Engineer: The target is the lipoprotein LpqH from Mycobacterium: MHSRLVAGAAALWVAGGVAGCSDPATAARPAGALPAGTAEISIGGATQGKTNAVNCSTTASLTAINTGDENSGTTSSIDSADGLAVQFTEIRNVGGFTGSYWADLGPAAEVEMTGGTYLMTGSATGFKADNPSARTTETFSIRVTC

The starting antibody Fv is: VH: QVQLQESGPGLVKPSETLSLTCTVSGFSSSGDLRHWVRQAPGKGLEWLGVIYPDGSTYYNTPFTSRLTISVDTSKNQFSLKLSSVTAADTAVYYCARTYLLLIHHWGQGTLVTVSS VL: EIVLTQSPDFQSVTPKEKVTITCRASQSIEDFLHWYQQKPDQSPKLLIKHAKYLDSGIPSRFSGSGSGTDFTLTINSLEAEDAATYYCQQDLIQPYTFGQGTKLEIK

Folding the sequences together gives this model.
């Protein structure tokens, strides 16, 4: 567990120089933390928004994480037997991108967990909906809290 | 595991429509692309086309006017129709699907002979 | 359309020899080149993904290399069961295309 979101950036949101009267319910979560049952996905560096459609299940050391639905969403498999490792990630029409990552194919995706939130980052190969006849490679970031 | 099986008539008359169905068992991801590939006797593999999960298709250039690929999700099947066949369309026809976007699972193939 | 040209078309080989099959693309396909093996009367079987990565269960005597337009499949010590036709295939851009095939026979 060595790569994390830049925690320092999140600290900038703690206690503002506001008039000091009150800054109650606006306390931000730590950078990268999400409420339970939510996910945020970025494709090619562009955020695709947040979703409450999250299902997680664990069998032995494998955790399956589904976001969205069959038509638009992601499916990831994380192995925790020897630290966290992404086995595969399937991206289905998220931001117009459909693609996949395989553990043995190209640079390894990274995964870390902070405050109950998984952050998976890597590269997937697939296609764009506006040009499905040509393959492309996109970076992805999947932040999810079961 | 995922298994694919082609079915349909093995003999088709010239000028008629060749029609095949691929039944997928052990189905997994809806993101899979579904393909048809054929191989004339003694010849190489020829990619015919693909159908995407949203139902859109792409057909290889020689077949754009004659080929239709469709899907029946309620039966976990997808189909091939090739109209106006000639003897040149005699081939073993394979259905296949991607796994993580690579053509990976193939049916056993079915020979279709175009003859009077 | 991207044309894939394999060489040789046919090769008769002795067991335990090293075999090299090439595939040349008419334009760059990066590493979107895959190798399939088809034994007589069987469906094609994926051997190598993305030019160089063996598929699960494929013996280590198989290897692949290349990128761009020039690709090579190597069988380091041919076994009798390797008698088959080998196809390269690209999926960078549709229509997807196969090479014409390389048939290996055992002497």
């Amino acid at each position: 567990m060595h790569s994390r979101l830049v925690a320092g950036a999140a600290a900038l949101w703690v206690a503002g120089g506001v008039a000091g009267c009150s800054d109650p319910a606006t306390a931000a979560r730590p950078a990268g933390a999400l409420p339970a049952g939510t996910a945020e996905i970025s494709i090619g560096g562009a955020t695709q928004g947040k979703t409450n459609a999250v299902n997680c299940s664990t069998t032995a050391s494998l955790t399956a994480i589904n976001t969205g639905d069959e038509n638009s969403g992601t499916t990831s498999s994380i192995d925790s037997a020897d630290g966290l490792a992404v086995q595969f990630t399937e991206i289905r029409n998220v931001g117009g991108f459909t693609g996949s990552y395989w553990a043995d194919l190209g640079p390894a995706a990274e995964v870390e967990m902070t405050g109950g939130t998984y952050l998976m980052t890597g590269s997937a190969t697939g296609f764009k909906a506006d040009n499905p006849s040509a393959r492309t490679t996109e970076t992805f970031s999947i932040r999810v809290t079961c | 595991q995922v298994q694919l099986q082609e079915s349909g008539p093995g003999l088709v008359k010239p000028s008629e429509t060749l029609s095949l169905t691929c039944t997928v068992s052990g189905f997994s991801s809806s993101g899979d692309l579904r393909h048809w590939v054929r191989q004339a006797p003694g010849k190489g593999l020829e990619w015919l086309g693909v159908i995407y999960p949203d139902g859109s298709t792409y057909y290889n250039t020689p077949f754009t006017s004659r080929l239709t690929i469709s899907v029946d999700t309620s039966k976990n099947q997808f189909s091939l129709k090739l109209s106006s066949v000639t003897a040149a369309d005699t081939a073993v026809y394979y259905c296949a699907r991607t796994y993580l976007l690579l053509i990976h699972h193939w049916g056993q193939g079915t020979l279709v002979t175009v003859s009077s | 359309e991207i044309v894939l040209t394999q060489s040789p078309d046919f090769q008769s080989v002795t067991p335990k020899e090293k075999v090299t099959i090439t595939c040349r693309a008419s334009q760059s396909i990066e590493d979107f080149l895959h190798w399939y093996q088809q034994k007589p009367d069987q469906s094609p079987k994926l051997l190598i993904k993305h030019a160089k990565y063996l598929d699960s269960g494929i013996p280590s005597r198989f290897s692949g290399s290349g990128s761009g337009t020039d690709f090579t499949l190597t069988i380091n010590s041919l076994e009798a069961e390797d008698a088959a036709t080998y196809y390269c295939q690209q999926d960078l851009i549709q229509p997807y295309t196969f090479g014409q095939g390389t048939k290996l026979e055992i002497k």

Analyst: All the structures and binding changes discussed here are computational predictions, not measurements.

Engineer: Numbering each chain sequentially, and taking the starting Fv as the template, what does heavy-chain L101W do?

Analyst: It is predicted to impair binding. In the template, this CDR-H3 leucine rests against target T98 and G99 and has a backbone hydrogen bond to target R135. The mutant has no reliable pose, so its contacts are unknown, but the indole may be too bulky for that space.

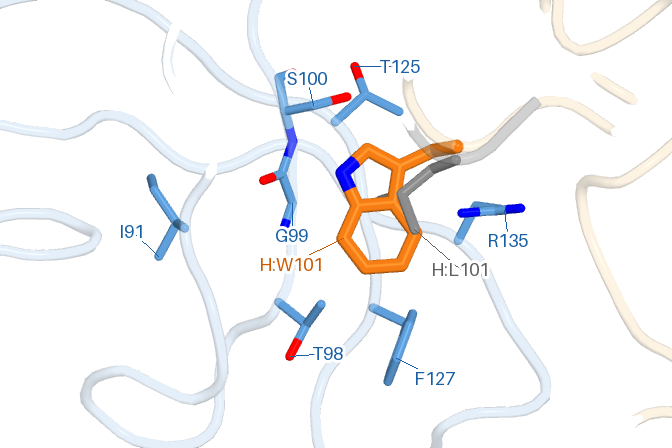
Heavy-chain L101W is overlaid on the template's pose, with the old side chain gray, the new one orange and target residues, including T98, G99 and R135, blue. These views use one predicted model apiece and draw its polar contacts as dashes; the description keeps to bonds found in a majority of the models.

Engineer: What about light-chain L92D, in CDR-L3?

Analyst: That mutation is expected to reduce affinity. The leucine lies against target R135, and their backbones share a hydrogen bond. Aspartate might seem a natural partner for arginine, but light-chain D91 already forms that salt bridge. With no dependable model of the mutant complex, I can only infer that another acid is a poor replacement for a nonpolar side chain.

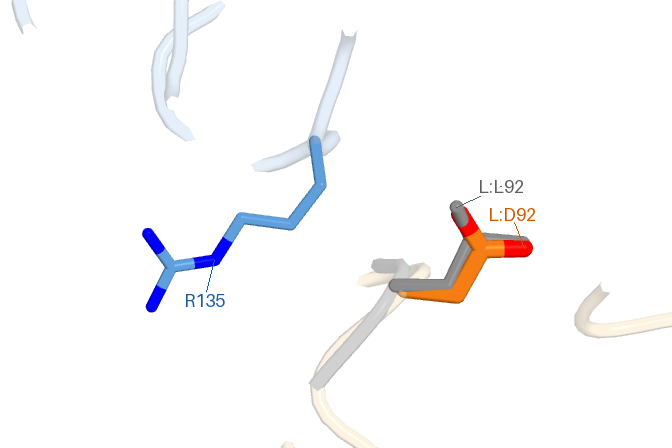
Light-chain L92D is superimposed on the template's pose beside target R135.

Engineer: And a large aromatic there, light-chain L92W?

Analyst: It is predicted to be deleterious too. Tryptophan can stack on arginine, but the mutant's pose is too uncertain to tell whether it replaces leucine's contact with target R135. Hydrophobicity alone does not appear to be enough here.

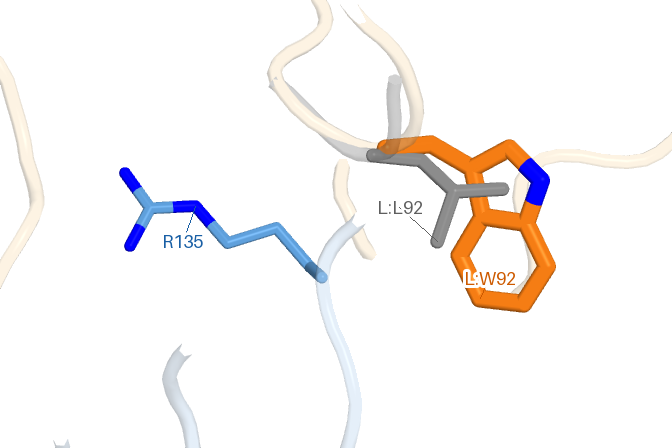
Light-chain L92W is laid onto the template's pose next to target R135.

Engineer: Back in CDR-H3, how does heavy-chain L101D fare?

Analyst: Affinity is expected to fall. The leucine that covers target T98 and G99 becomes a charged residue, whose placement is uncertain. Burying a carboxylate without a well-positioned partner is costly, which could account for the result.

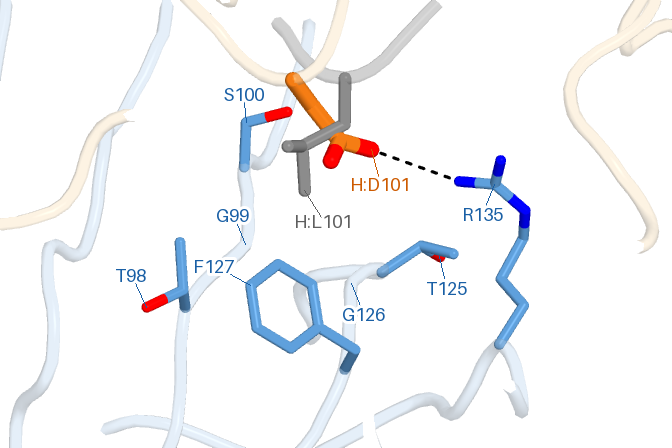
Heavy-chain L101D is shown with target T98, G99, F127 and R135.

Engineer: What happens with heavy-chain Y52V/light-chain Q94S?

Analyst: The pair is predicted to impair binding. Heavy-chain Y52, in CDR-H2, sits against target F127 and P132 and hydrogen-bonds to the P132 backbone. Light-chain Q94, in CDR-L3, touches target S133 and bonds to it backbone to backbone. Both replacements are smaller and may give up packing, but the mutant's pose is unresolved and neither mutation can be blamed alone.

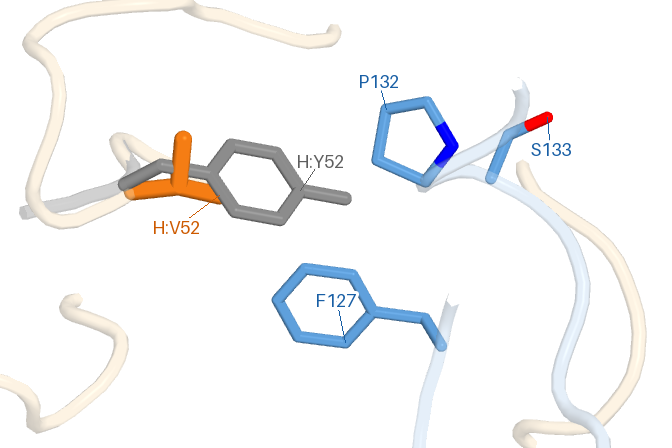
Heavy-chain Y52V is overlaid on the template's pose near target F127, P132 and S133.

Engineer: How about heavy-chain L101H?

Analyst: Histidine is predicted to be deleterious. It puts a flat, polar ring where leucine offers a branched hydrocarbon to target T98 and G99. A mismatch in shape or polarity is plausible, though there is no trustworthy pose to confirm it.

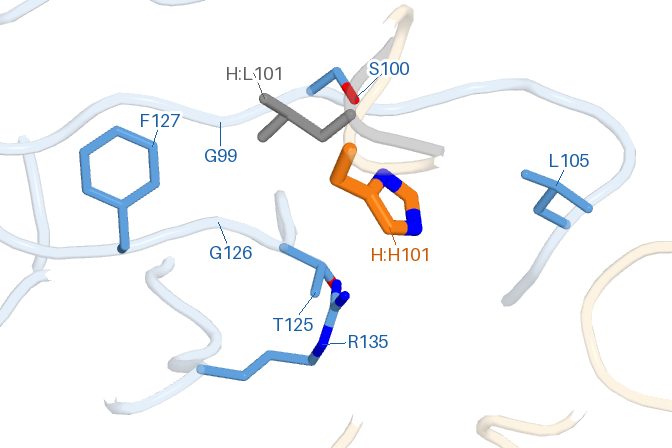
Heavy-chain L101H appears among target G99, S100, F127 and R135.

Engineer: What does the framework mutation light-chain K49S do?

Analyst: It is expected to reduce affinity. Although it lies outside the CDRs, this lysine reaches target W102 in the template. Serine is probably too short to do the same, but its contacts cannot be assigned with confidence.

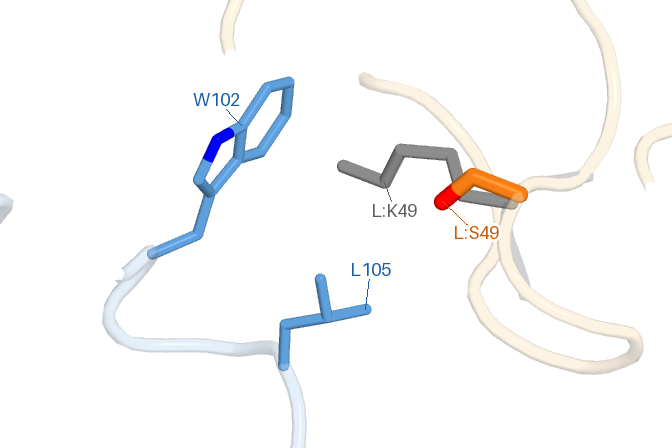
Light-chain K49S is superimposed on the template's pose with target W102 and L105.

Engineer: Suppose two aromatics go in together, as heavy-chain L101Y/light-chain L92W?

Analyst: Binding is predicted to suffer. This removes both the leucine against target T98 and G99 and the leucine against target R135, and no convincing pose emerges. Light-chain L92W is already unfavorable by itself, so the mutant says little about the tyrosine.

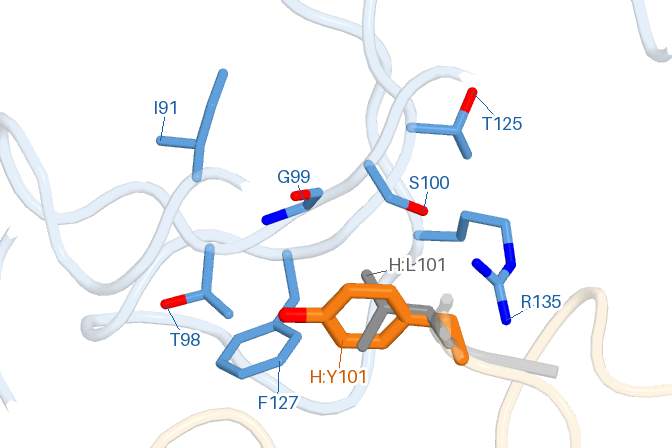
Heavy-chain L101Y is shown with target T98, G99, S100 and F127.

Engineer: And heavy-chain Y52F/light-chain Q94D?

Analyst: That combination is predicted to be deleterious. Phenylalanine keeps the ring that meets target F127 and P132, but lacks the hydroxyl for bonding to the P132 backbone. Aspartate shortens the side chain beside target S133 and adds a charge. Either could matter, and the modelled complex is too uncertain to separate them.

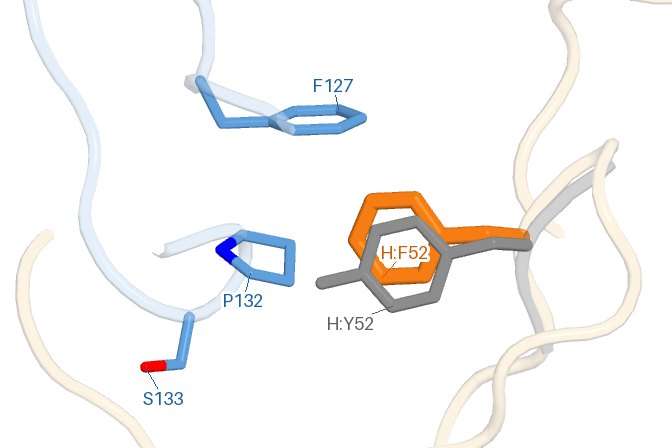
Heavy-chain Y52F is laid onto the template's pose beside target F127, P132 and S133.

Engineer: What about light-chain I93N?

Analyst: It is predicted to impair binding. This CDR-L3 isoleucine only grazes target S133, and the asparagine mutant cannot be placed reliably. The contacts do not explain the loss.

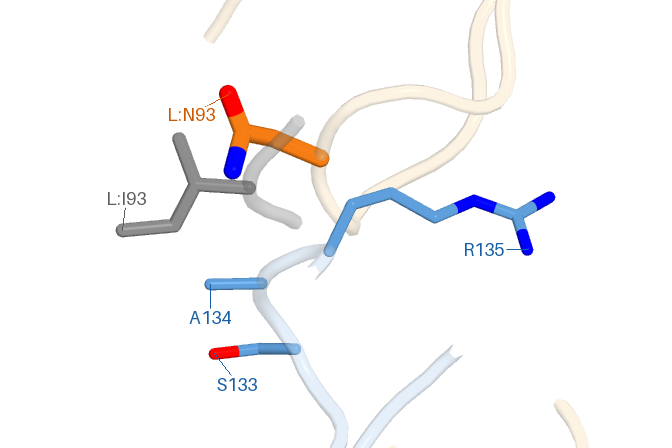
Light-chain I93N appears with target S133, A134 and R135.

Engineer: Returning to the framework, how does light-chain K49W compare with the template?

Analyst: It is expected to reduce affinity. A broad, rigid ring replaces the flexible lysine beside target W102, and where it would sit remains unclear. Since serine also fares poorly, the position may need lysine's slender reach, its positive charge, or both.

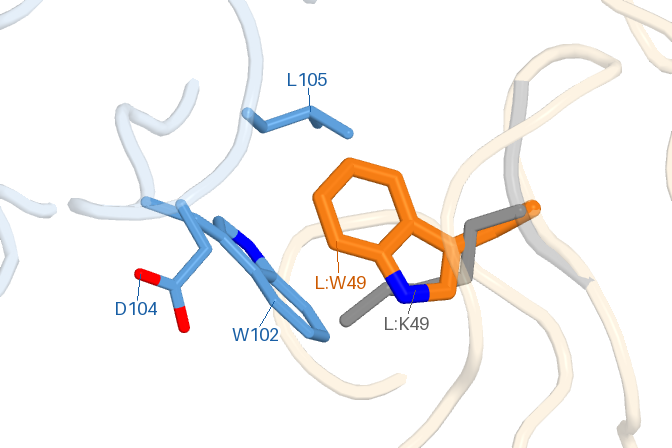
Light-chain K49W is overlaid on the template's pose near target W102, D104 and L105.

Engineer: What does light-chain L92I do?

Analyst: It is predicted to improve binding, and this mutant becomes the template. Isoleucine keeps the backbone hydrogen bond with target R135 but loses leucine's packing against it, so the contacts offer no clear reason for the gain. Unlike aspartate or tryptophan, it preserves leucine's size and aliphatic character, which may be why the loop accommodates it.

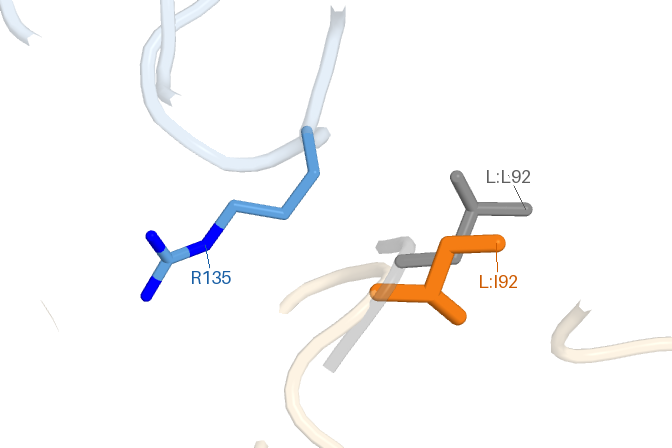
Light-chain L92I is shown beside target R135.

Engineer: With that isoleucine in place, what about heavy-chain L101F?

Analyst: Phenylalanine is predicted to be deleterious, so the template keeps its leucine. The mutant retains the contacts with target T98 and G99 and the backbone hydrogen bond to target R135, and its ring also reaches target S100 and F127. Those contacts do not account for the loss, and touching more residues need not mean fitting better. Taken with the other substitutions here, the result suggests that the site prefers a compact aliphatic shape to a ring or a charge.

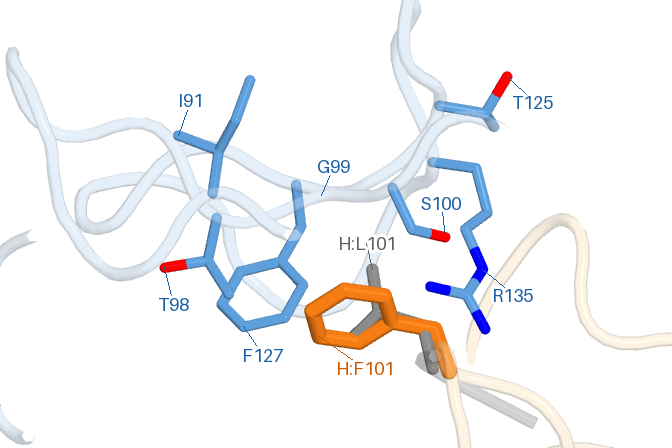
Heavy-chain L101F appears with target T98, G99, S100, F127 and R135.

Engineer: One residue earlier in CDR-H3, how does heavy-chain L100Q fare?

Analyst: It is expected to enhance affinity greatly, and it joins light-chain L92I in the template. The leucine lies against target F88, E90, S100 and W102, with a backbone hydrogen bond to S100. Glutamine keeps only W102 among these, but it also meets target L105 and hydrogen-bonds to target D104. Its methylenes can rest on nonpolar neighbors while its amide donates a hydrogen bond, which leucine's side chain cannot do.

Contacts change in CDR-H1 as well. Heavy-chain S30 leaves target E70, heavy-chain L33 leaves target F127, and heavy-chain D32 is no longer close to the like-charged target E90. Both the new hydrogen bond and relief of that repulsion could contribute to the gain.

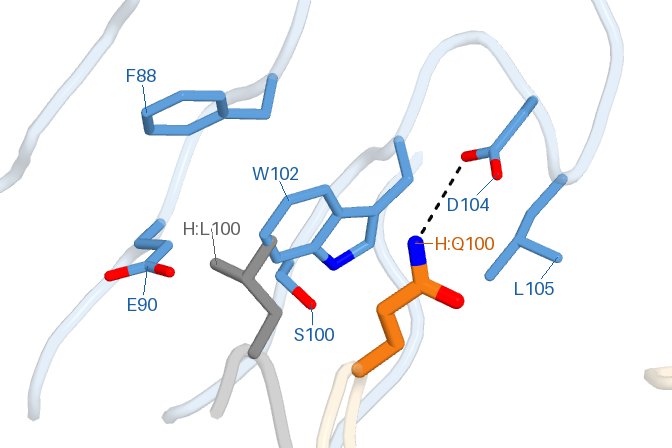
Heavy-chain L100Q is shown among target F88, E90, S100, W102, D104 and L105.

Engineer: What happens with heavy-chain G31I/Y58N?

Analyst: The pair is predicted to improve binding, and both mutations enter the template. The CDR-H1 glycine has no consistent contact with the target, whereas isoleucine lies across target E90, R92, T98 and G99, all in strands. In CDR-H2, the tyrosine rests on target S133, which asparagine merely brushes. Elsewhere, heavy-chain S29 gains a hydrogen bond to target E90, and heavy-chain L33 returns to target F127.

Covering the strand surface is a plausible source of the benefit, since even charged side chains have hydrocarbon stems for isoleucine to lean on. However, neither mutation appears alone, so the credit cannot be assigned.

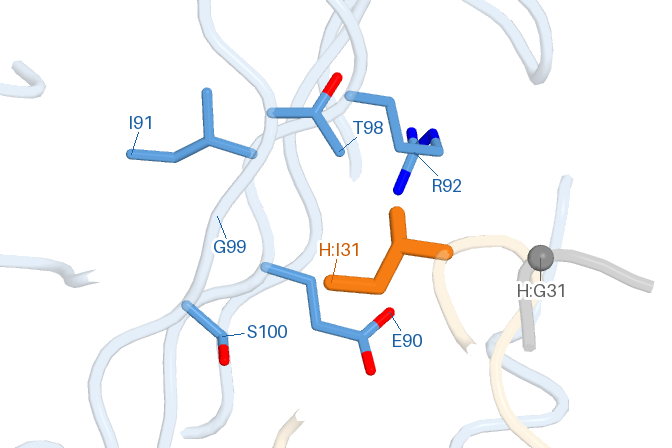
Heavy-chain G31I is shown near target E90, R92, T98 and G99, with the previous template laid onto the mutant's pose.

Engineer: And heavy-chain S28T/light-chain I92L?

Analyst: Together they are predicted to be neutral, and the template stays as it is. The CDR-H1 serine makes no lasting contact, and threonine only skims target R4. At light-chain position 92, either residue keeps the backbone hydrogen bond with target R135, though the mutant loses the contact between light-chain I93 and target A134. Isoleucine's earlier advantage over leucine may depend on its surroundings, or the threonine may offset its loss.

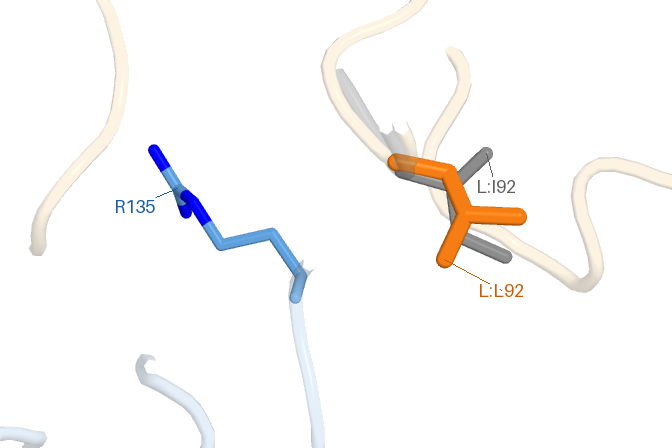
Light-chain I92L appears next to target R135.

Engineer: How about light-chain Y53L/D91W?

Analyst: That mutant is expected to reduce affinity sharply, and neither mutation is kept. The CDR-L2 tyrosine covers target L105 and G106, while leucine reaches only L105. In CDR-L3, tryptophan lies against target R135 but cannot form aspartate's salt bridge. Depriving that arginine of its countercharge is a likely cost, although it cannot be separated from the effect of losing the tyrosine.

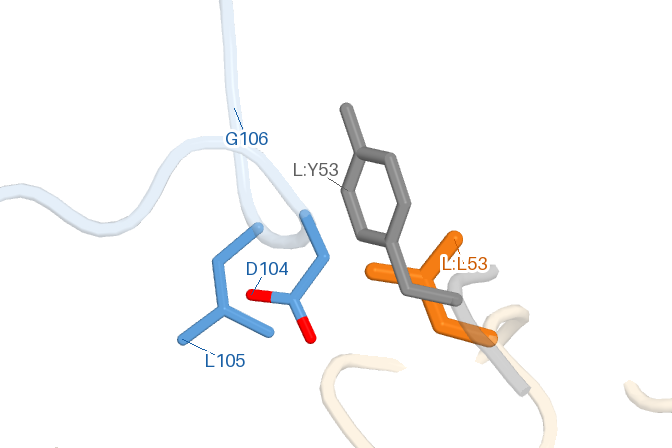
Light-chain Y53L is shown with target D104, L105 and G106.

Engineer: Which design comes out best overall?

Analyst: The one carrying heavy-chain G31I/Y58N/L100Q and light-chain L92I. It is predicted to bind far better than the starting Fv, and its interface is modelled with confidence. Its sequence is: VH: QVQLQESGPGLVKPSETLSLTCTVSGFSSSIDLRHWVRQAPGKGLEWLGVIYPDGSTNYNTPFTSRLTISVDTSKNQFSLKLSSVTAADTAVYYCARTYQLLIHHWGQGTLVTVSS VL: EIVLTQSPDFQSVTPKEKVTITCRASQSIEDFLHWYQQKPDQSPKLLIKHAKYLDSGIPSRFSGSGSGTDFTLTINSLEAEDAATYYCQQDIIQPYTFGQGTKLEIK

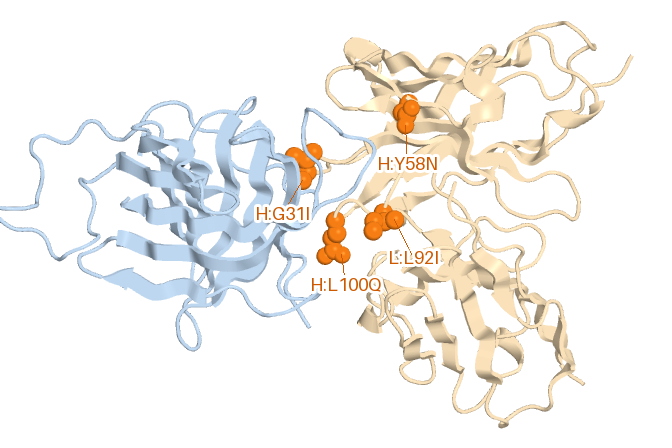
The whole final complex is shown with the target pale blue, the binder pale orange and the side chains that differ from the start as orange spheres.

Engineer: So what does this target want from a binder?

Analyst: The predictions favor surrounding target R135 with complementary partners. Light-chain D91 supplies the negative charge, light-chain Y96 a hydrogen bond and light-chain F32 an aromatic surface, while heavy-chain L101 and light-chain I92 add backbone hydrogen bonds. Those last two positions do best with medium-sized aliphatic side chains.

Around target W102, D104 and L105, they favor a mixture of packing and polar contacts. Heavy-chain Q100 offers an amide to target D104, and light-chain K49 forms a salt bridge with it in the final design. Heavy-chain Y99 and light-chain H50 and Y53 place rings against the neighboring nonpolar residues. Elsewhere, the best design keeps heavy-chain Y52 against target F127 and P132, keeps light-chain Q94 against target S133, and sets heavy-chain I31 on the strands, though the evidence for each comes from paired mutations.

The predictions argue against rings or an acid at heavy-chain 101, aspartate or tryptophan at light-chain 92, asparagine at light-chain 93, and a tiny or bulky substitute for light-chain K49. They especially disfavor giving up light-chain Y53 and D91 together.